# Side-chain substitutions in an antibody Fv against a bacterial GIY-YIG protein

Target, from a bacterial GIY-YIG domain-containing protein: MHSKRTLHHHVYVVLLDEGIAQLRSVQKLNPDRDLKKPCVYVGMTGIAPSLRFKKHKAGYKSSRYVRTYGIRLMPELYEALNPLSYDEAVIAEQGLARKLRSEGYTVVGGH

Starting Fv: VH: QVQLVQSGAEVKKPGASVKVSCKAFGYTFTNYEMHWVRQAPGQGLEWVGWISSSGSLTNYAQKFQGRVTMTRDTSISTAYMELSRLRSDDTAVYYCARWTSSLGIFLIWGQGTMVTVSS VL: DIQMTQSPSSVSASVGDRVTIACRASESVVVFLNWYQQRPGKAPQLLIYAARKLRSGVPSRFSGSGSGTDFTLTINSLQPEDFATYYCQQFYKTPLTFGGGTKLEIK

Predicted starting complex, target first:
Amino acid sequence: MHSKRTLHHHVYVVLLDEGIAQLRSVQKLNPDRDLKKPCVYVGMTGIAPSLRFKKHKAGYKSSRYVRTYGIRLMPELYEALNPLSYDEAVIAEQGLARKLRSEGYTVVGGH
Amino acid sequence: QVQLVQSGAEVKKPGASVKVSCKAFGYTFTNYEMHWVRQAPGQGLEWVGWISSSGSLTNYAQKFQGRVTMTRDTSISTAYMELSRLRSDDTAVYYCARWTSSLGIFLIWGQGTMVTVSS
Amino acid sequence: DIQMTQSPSSVSASVGDRVTIACRASESVVVFLNWYQQRPGKAPQLLIYAARKLRSGVPSRFSGSGSGTDFTLTINSLQPEDFATYYCQQFYKTPLTFGGGTKLEIK
Repeated sequence: MHSKRTLHHHVYVVLLDEGIAQLRSVQKLNPDRDLKKPCVYVGMTGIAPSLRFKKHKAGYKSSRYVRTYGIRLMPELYEALNPLSYDEAVIAEQGLARKLRSEGYTVVGGH
Repeated sequence: QVQLVQSGAEVKKPGASVKVSCKAFGYTFTNYEMHWVRQAPGQGLEWVGWISSSGSLTNYAQKFQGRVTMTRDTSISTAYMELSRLRSDDTAVYYCARWTSSLGIFLIWGQGTMVTVSS
Repeated sequence: DIQMTQSPSSVSASVGDRVTIACRASESVVVFLNWYQQRPGKAPQLLIYAARKLRSGVPSRFSGSGSGTDFTLTINSLQPEDFATYYCQQFYKTPLTFGGGTKLEIK
């Protein structure tokens, strides 16, 4: 019994250049990181993730992490979850970040 | 074919330890984490814990914390679960299961190892 | 810990029937939920992931629905091979937890 008109939001994951792991603030957020796992950014958006990534790279309402370190989307980590309602996406963004961090990824974003 | 093959059944006395092995075939062992799940006779499934693909991270259910150790040996594609200070309510079939992605999309299960703890 | 509650614990049904199994989480798991089938003496096998996605090779008579705390597994037009025990399992956070199971028996 879910309304289809509320499922317009997406969570997404961006592969980041491994150089981000040199930042002390990132290391502090990721004390259990596995050096064999990628560095990633987790976000949510009301538009297509590909368009949101392009906006990040162009500096439009962007995360400095994605603008500076972003390489590409990693749809294998998120596409099965989408689409979501806004409220689901807010929670899923936080949960996906927590889940990836527990699996050893170096994670930024996810709030 | 992708397969997980576990060590044979064990009979143990209370207070002893058991170490169950899980050998992987048909995939790149170092690319995947390993989970352990148990099932007491006639009961449901209970997660014991997991070990990361590199072996650098482990996470155990609280009730097993301090009694369980999970390891892996990449040279022989084998994961291990050791449970110490056994008691009768540890009697169960112990499964290893591979998680194929961070989303838990696909799991390959071993055949199970019966561990019986009786005085 | 996230508690997973399944209902009913058992159900008797005939070949051709439609069966619905419920799973409730004690807090939102969004869509981070799997369904497994377990035949007697065998390891569990994944049927559905992310609440509603069928694993490749699973017959279309199986479907999953729900998000948040309330989830449903539906089997349309039961077949003889479907008589087994079914488990939901959340993977939103550790510890990973399973529902208590639903045993589907032939009437």

The site centres on helical target residues E76 to L81 and E88 to E103, with nearby loops contributing D34, K37 and N82 to L84. Antibody residues are labelled HC (heavy chain) or LC (light chain) and numbered sequentially along each chain. Each variant is built on, and compared with, the best design so far, called the template. All structures and outcomes here come from computation, not measurement.

## 1. HC S53G

HC S53, in CDR-H2, grazes target K37. For the S53G variant, we expect much weaker binding than the template's. No reliable pose emerges. So slight a contact hardly explains the loss, though glycine may loosen the loop.

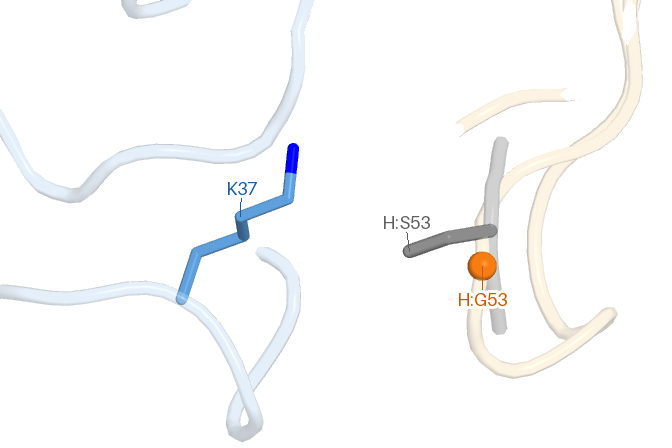
HC S53G beside target K37, with the old side chain gray, the new residue orange and the target blue. Throughout, dashed lines are the polar contacts of just the one model drawn; the discussion ignores those that don't recur across predictions.

## 2. LC V31W

LC V31, in CDR-L1, rests against target L84. With tryptophan here, the binder is predicted to underperform the template by a wide margin. Its placement becomes uncertain, perhaps because the indole cannot fit the space valine occupies.

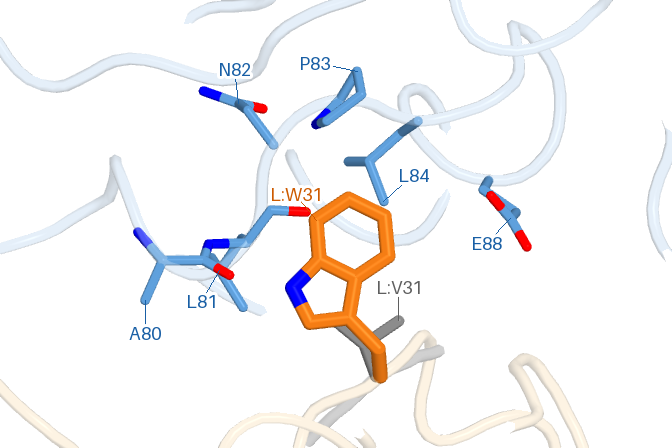
LC V31W overlaid on the template's pose, near target L81, L84 and E88.

## 3. HC L103D

HC L103, in CDR-H3, lies against target A80. The prediction for L103D is that binding falls sharply. The complex cannot be modelled with confidence, but a carboxylate plausibly suits neither the nonpolar A80 nor the nearby acidic target E76.

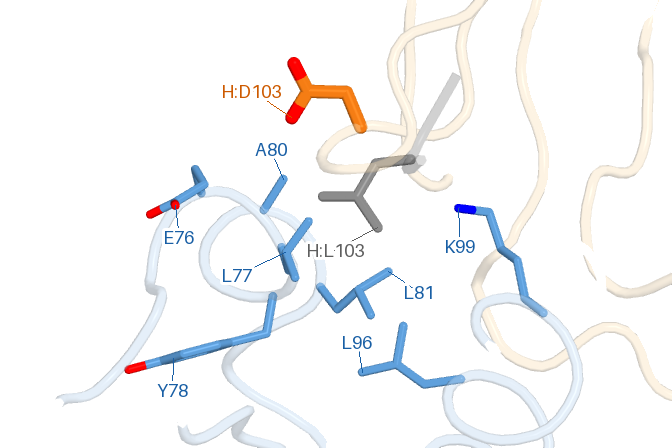
HC L103D with target E76, L77, A80 and L81.

## 4. HC L103K

The same leucine, against target A80, now becomes lysine. This substitution is predicted to hurt binding badly, and no dependable pose results. Since both charges fail, the position probably needs a nonpolar side chain.

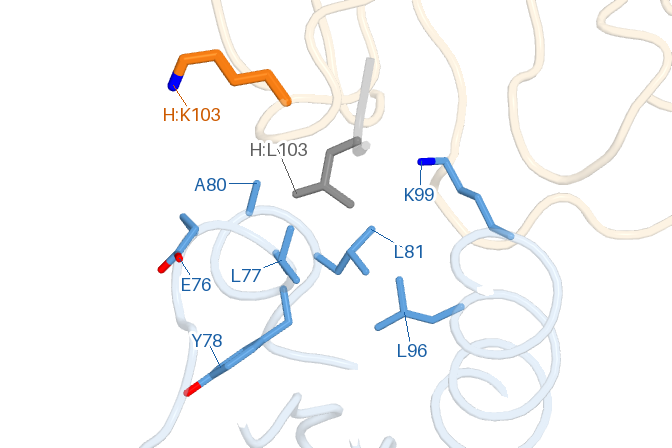
HC L103K overlaid on the template's pose, near target E76, A80 and K99.

## 5. HC S52Y

HC S52, in CDR-H2, brushes target D34. We expect the S52Y variant to bind far more weakly than the template. Its contacts are unresolved; a phenol ring may be too bulky where this loop meets the target.

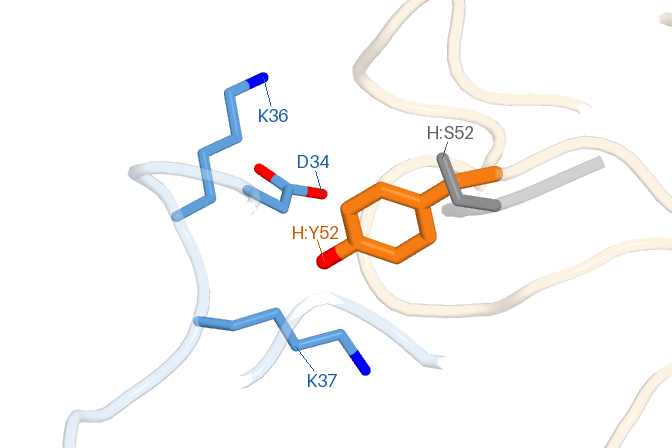
HC S52Y overlaid on the template's pose, near target D34, K36 and K37.

## 6. LC V30H

LC V30, in CDR-L1, sits against target I91 and A92. With histidine, the binder falls far short of the template in predicted binding and has no clear pose. A larger, more polar ring probably matches this aliphatic patch poorly.

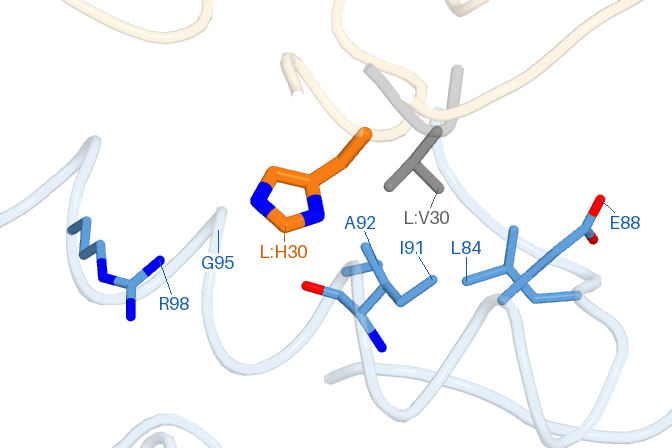
LC V30H with target E88, I91 and A92.

## 7. HC L57Y

HC L57, in CDR-H2, makes glancing contact with target D32, S102, E103 and G104. For L57Y, computed binding drops steeply. No trustworthy structure shows why, although tyrosine may crowd the edge of the site.

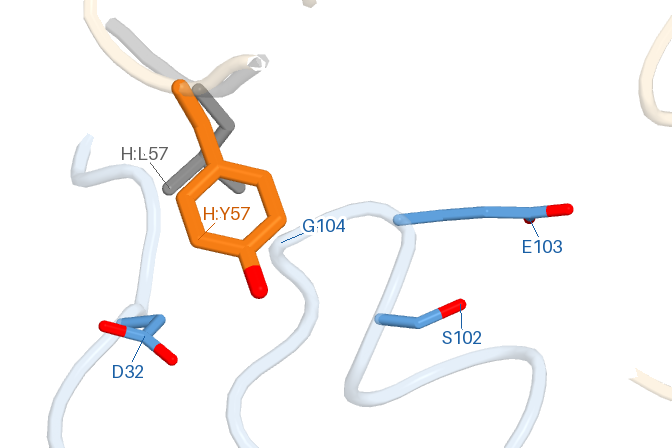
HC L57Y overlaid on the template's pose, near target D32 and S102 to G104.

## 8. LC F32W

LC F32, in CDR-L1, nestles among target L81, A92, L96 and K99. The F32W substitution is predicted to hurt binding. The pose is uncertain, but the space between the helices may accommodate a phenyl ring better than an indole.

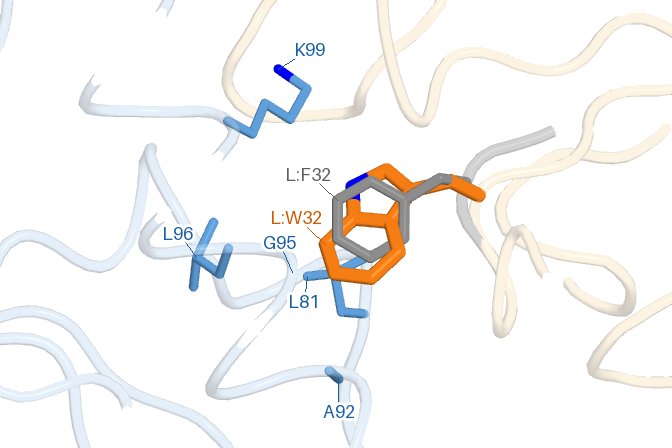
LC F32W with target L81, A92, L96 and K99.

## 9. LC Y92A

LC Y92, in CDR-L3, covers target G95 and hydrogen-bonds to target R98. For Y92A, we expect binding well below the template's. No convincing pose remains. Glycine leaves a flat spot on a helix, which a ring can cover and a methyl group probably cannot.

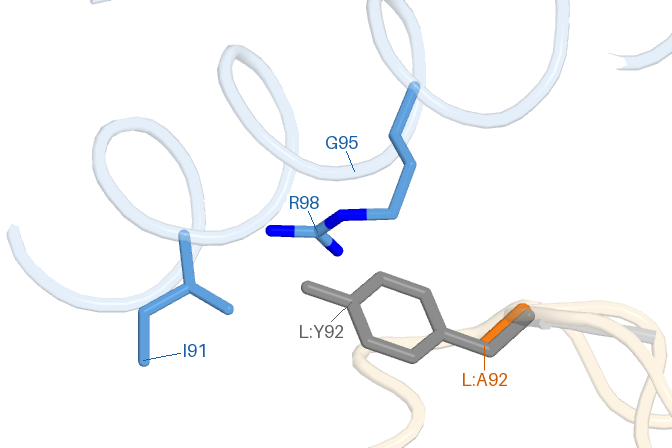
LC Y92A overlaid on the template's pose, near target I91, G95 and R98.

## 10. LC K53R

In the template, still the starting Fv, LC K53 of CDR-L2 leans on target A80. With arginine, the binder is predicted to outperform the template by a wide margin. LC R53 hydrogen-bonds to the backbone of target A80 and N82. Elsewhere, LC R52 gains a hydrogen bond to the N82 backbone, LC A50 meets A80 and LC F32 reaches target G95, while HC S54 loses contact with target K36.

The likely reason is that carbonyls at a helix end lack their usual partners, and the broad guanidinium group can bridge them better than lysine's amine. This variant becomes the template.

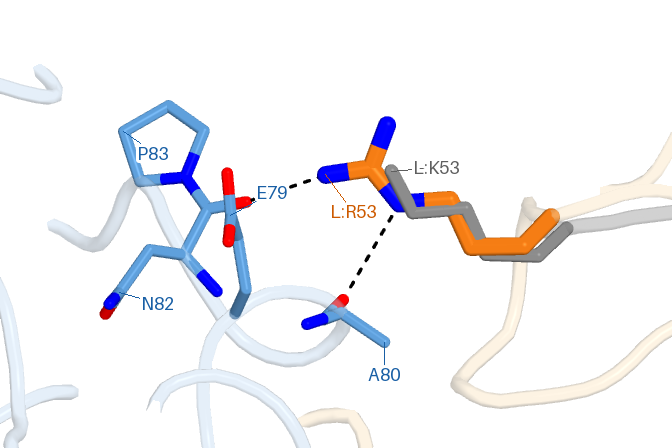
LC K53R with target E79, A80, N82 and P83.

## 11. HC L103K

In the new template, HC L103 only skims target E76. The prediction for L103K in this setting is a steep fall in binding. The lysine finds no lasting partner on the target. Contacts do not explain the loss; leucine may instead support the shape of CDR-H3.

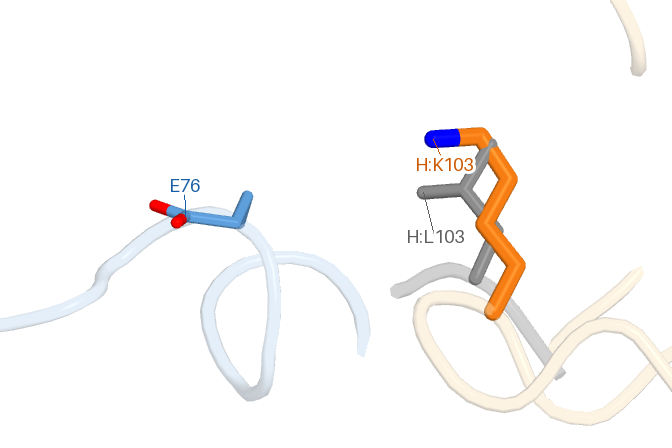
HC L103K with target E76.

## 12. LC V30Y

LC V30 now touches target E88, I91 and A92. The V30Y substitution is predicted to hurt binding severely. Tyrosine lies along target I91, Q94, G95 and R98, hydrogen-bonding to R98, and the pose shifts. Some new packing appears elsewhere, but HC W99 loses its hydrogen bond to target E103 and HC L57 leaves target D32. As with histidine, the ring seems too large: its new contacts apparently cannot repay the displacement.

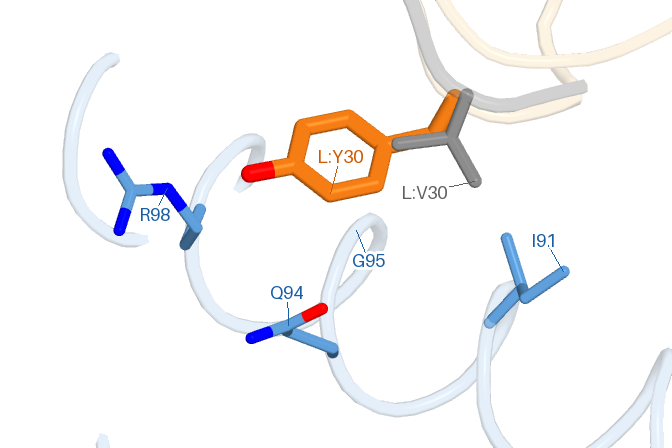
LC V30Y with target I91, Q94, G95 and R98, the template overlaid on the variant's pose.

## 13. LC Y92F

LC Y92 now lies against target I91, G95 and R98. Its hydroxyl hydrogen-bonds to the I91 backbone, and its own backbone to R98. For Y92F, we expect stronger binding than the template's.

Phenylalanine keeps everything except the hydroxyl's bond. Taken with Y92A, this suggests that the ring does the work, while the hydroxyl costs more to desolvate than it returns. The template now carries LC K53R + LC Y92F.

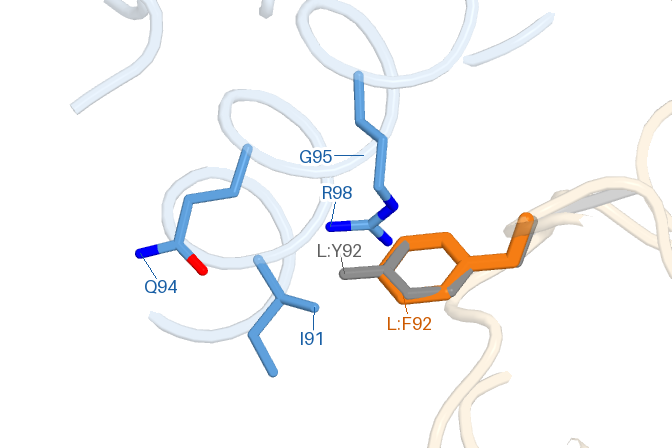
LC Y92F with target I91, Q94, G95 and R98.

## 14. LC V31I

LC V31 now fits against target L81 and L84. With isoleucine, the binder is predicted to trail the template badly, and its pose is unreliable. Isoleucine adds just one carbon, so this result and V31W together suggest very little spare room.

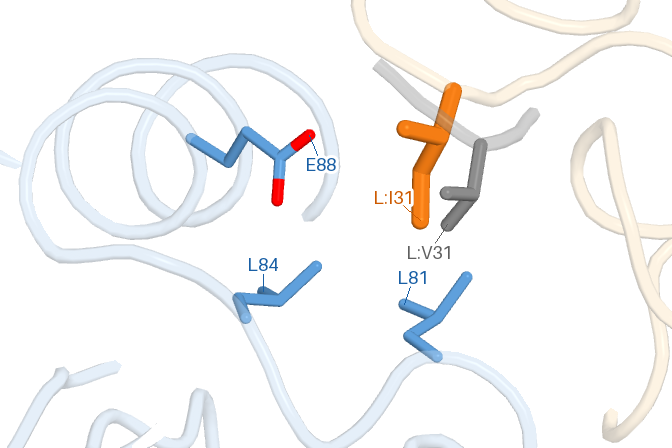
LC V31I with target L81, L84 and E88.

## 15. HC N31S

HC N31, in CDR-H1, has no persistent contact with the target. For N31S, computed binding is essentially flat. Serine makes no stable contact either, which probably explains the tolerance. The template keeps asparagine.

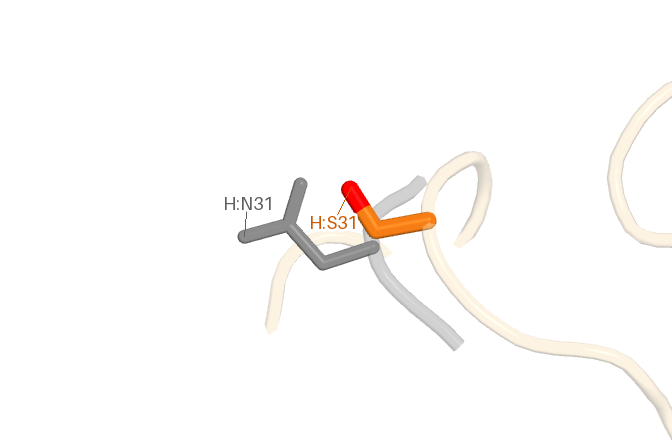
HC N31S, with no target residue close enough to draw.

## 16. HC E33D

HC E33, in CDR-H1, forms a salt bridge with target K37 in the current template. The E33D substitution is predicted to help binding. Aspartate keeps the bridge, although it sits near the like charge of target E103. HC S56 gains a hydrogen bond to target D34, and HC W99 settles against E103. The shorter side chain may let neighbouring loops approach more closely. HC E33D joins the template.

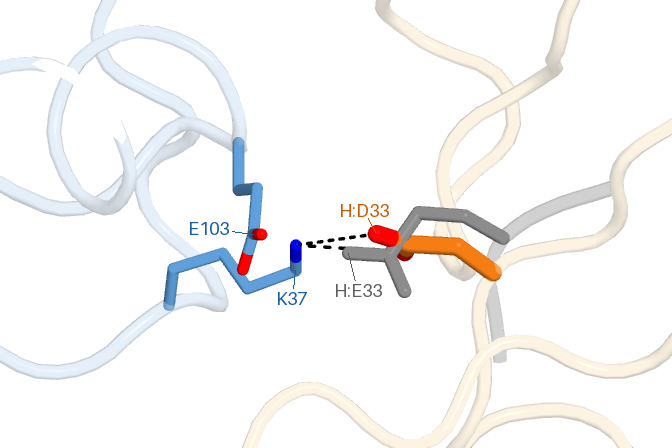
HC E33D with target K37 and E103.

## 17. LC F32Y

LC F32 now contacts target L81, A92, G95 and L96. We expect the F32Y variant to bind more weakly than the template. Tyrosine hydrogen-bonds to the backbone of A92 and L96 but no longer presses against G95 and L96. A close approach between the positive charges of LC K93 and target R98 also disappears. As with tryptophan, enlarging phenylalanine probably spoils a snug fit, and the template is unchanged.

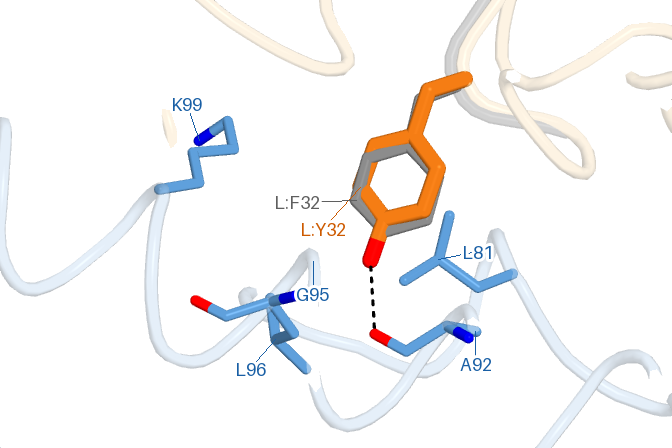
LC F32Y with target L81, A92, G95 and L96.

## 18. LC F91Y

LC F91, in CDR-L3, rests on target K99. With tyrosine, the binder is predicted to perform much like the template. The ring keeps its contact, and LC K93 again no longer lies close to target R98. The hydroxyl appears to add little, so the template retains phenylalanine.

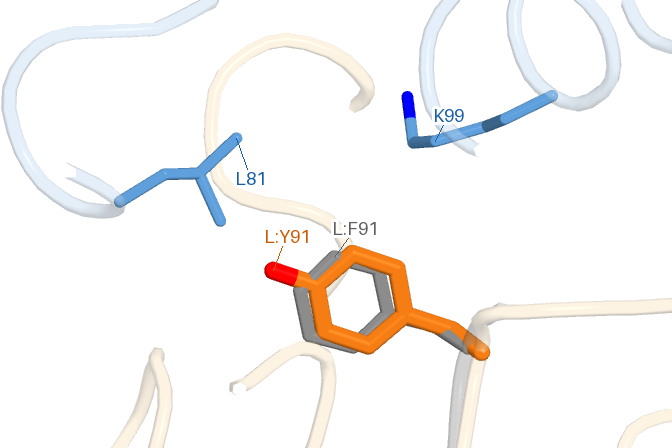
LC F91Y with target L81 and K99.

## What this target wants from a binder

The best design is LC K53R + LC Y92F + HC E33D, predicted to bind far better than the starting Fv.

Final Fv: VH: QVQLVQSGAEVKKPGASVKVSCKAFGYTFTNYDMHWVRQAPGQGLEWVGWISSSGSLTNYAQKFQGRVTMTRDTSISTAYMELSRLRSDDTAVYYCARWTSSLGIFLIWGQGTMVTVSS VL: DIQMTQSPSSVSASVGDRVTIACRASESVVVFLNWYQQRPGKAPQLLIYAARRLRSGVPSRFSGSGSGTDFTLTINSLQPEDFATYYCQQFFKTPLTFGGGTKLEIK

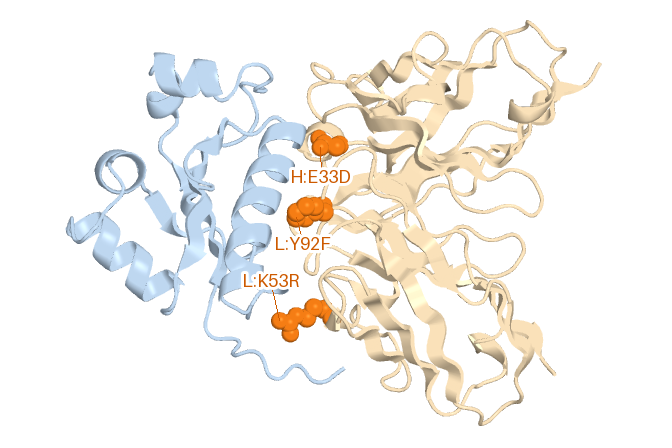
The final complex, with the target pale blue, the binder pale orange and the LC K53R, LC Y92F and HC E33D side chains as orange spheres.

Along the target's helices, the predictions favor closely fitted nonpolar side chains: valine at LC 30 and LC 31, phenylalanine at LC 32 between target L81 and L96, and phenylalanine at LC 92 over target G95. LC 91 accepts either phenylalanine or tyrosine against target K99.

Around this core, they favor arginine at LC 53 to engage the backbone of target A80 and N82, and aspartate at HC 33 to pair with target K37. In the final model, HC S54 and S56 also hydrogen-bond to target D34, and HC W99 and S101 to target E103, though no variant tests these positions.

The predictions argue against larger residues at LC 30 to 32, tyrosine at HC 52 or HC 57, glycine at HC 53, charge in place of HC L103, and loss of the ring at LC 92. On the helical face, they favor preserving close packing over adding a hydrogen bond that disturbs it.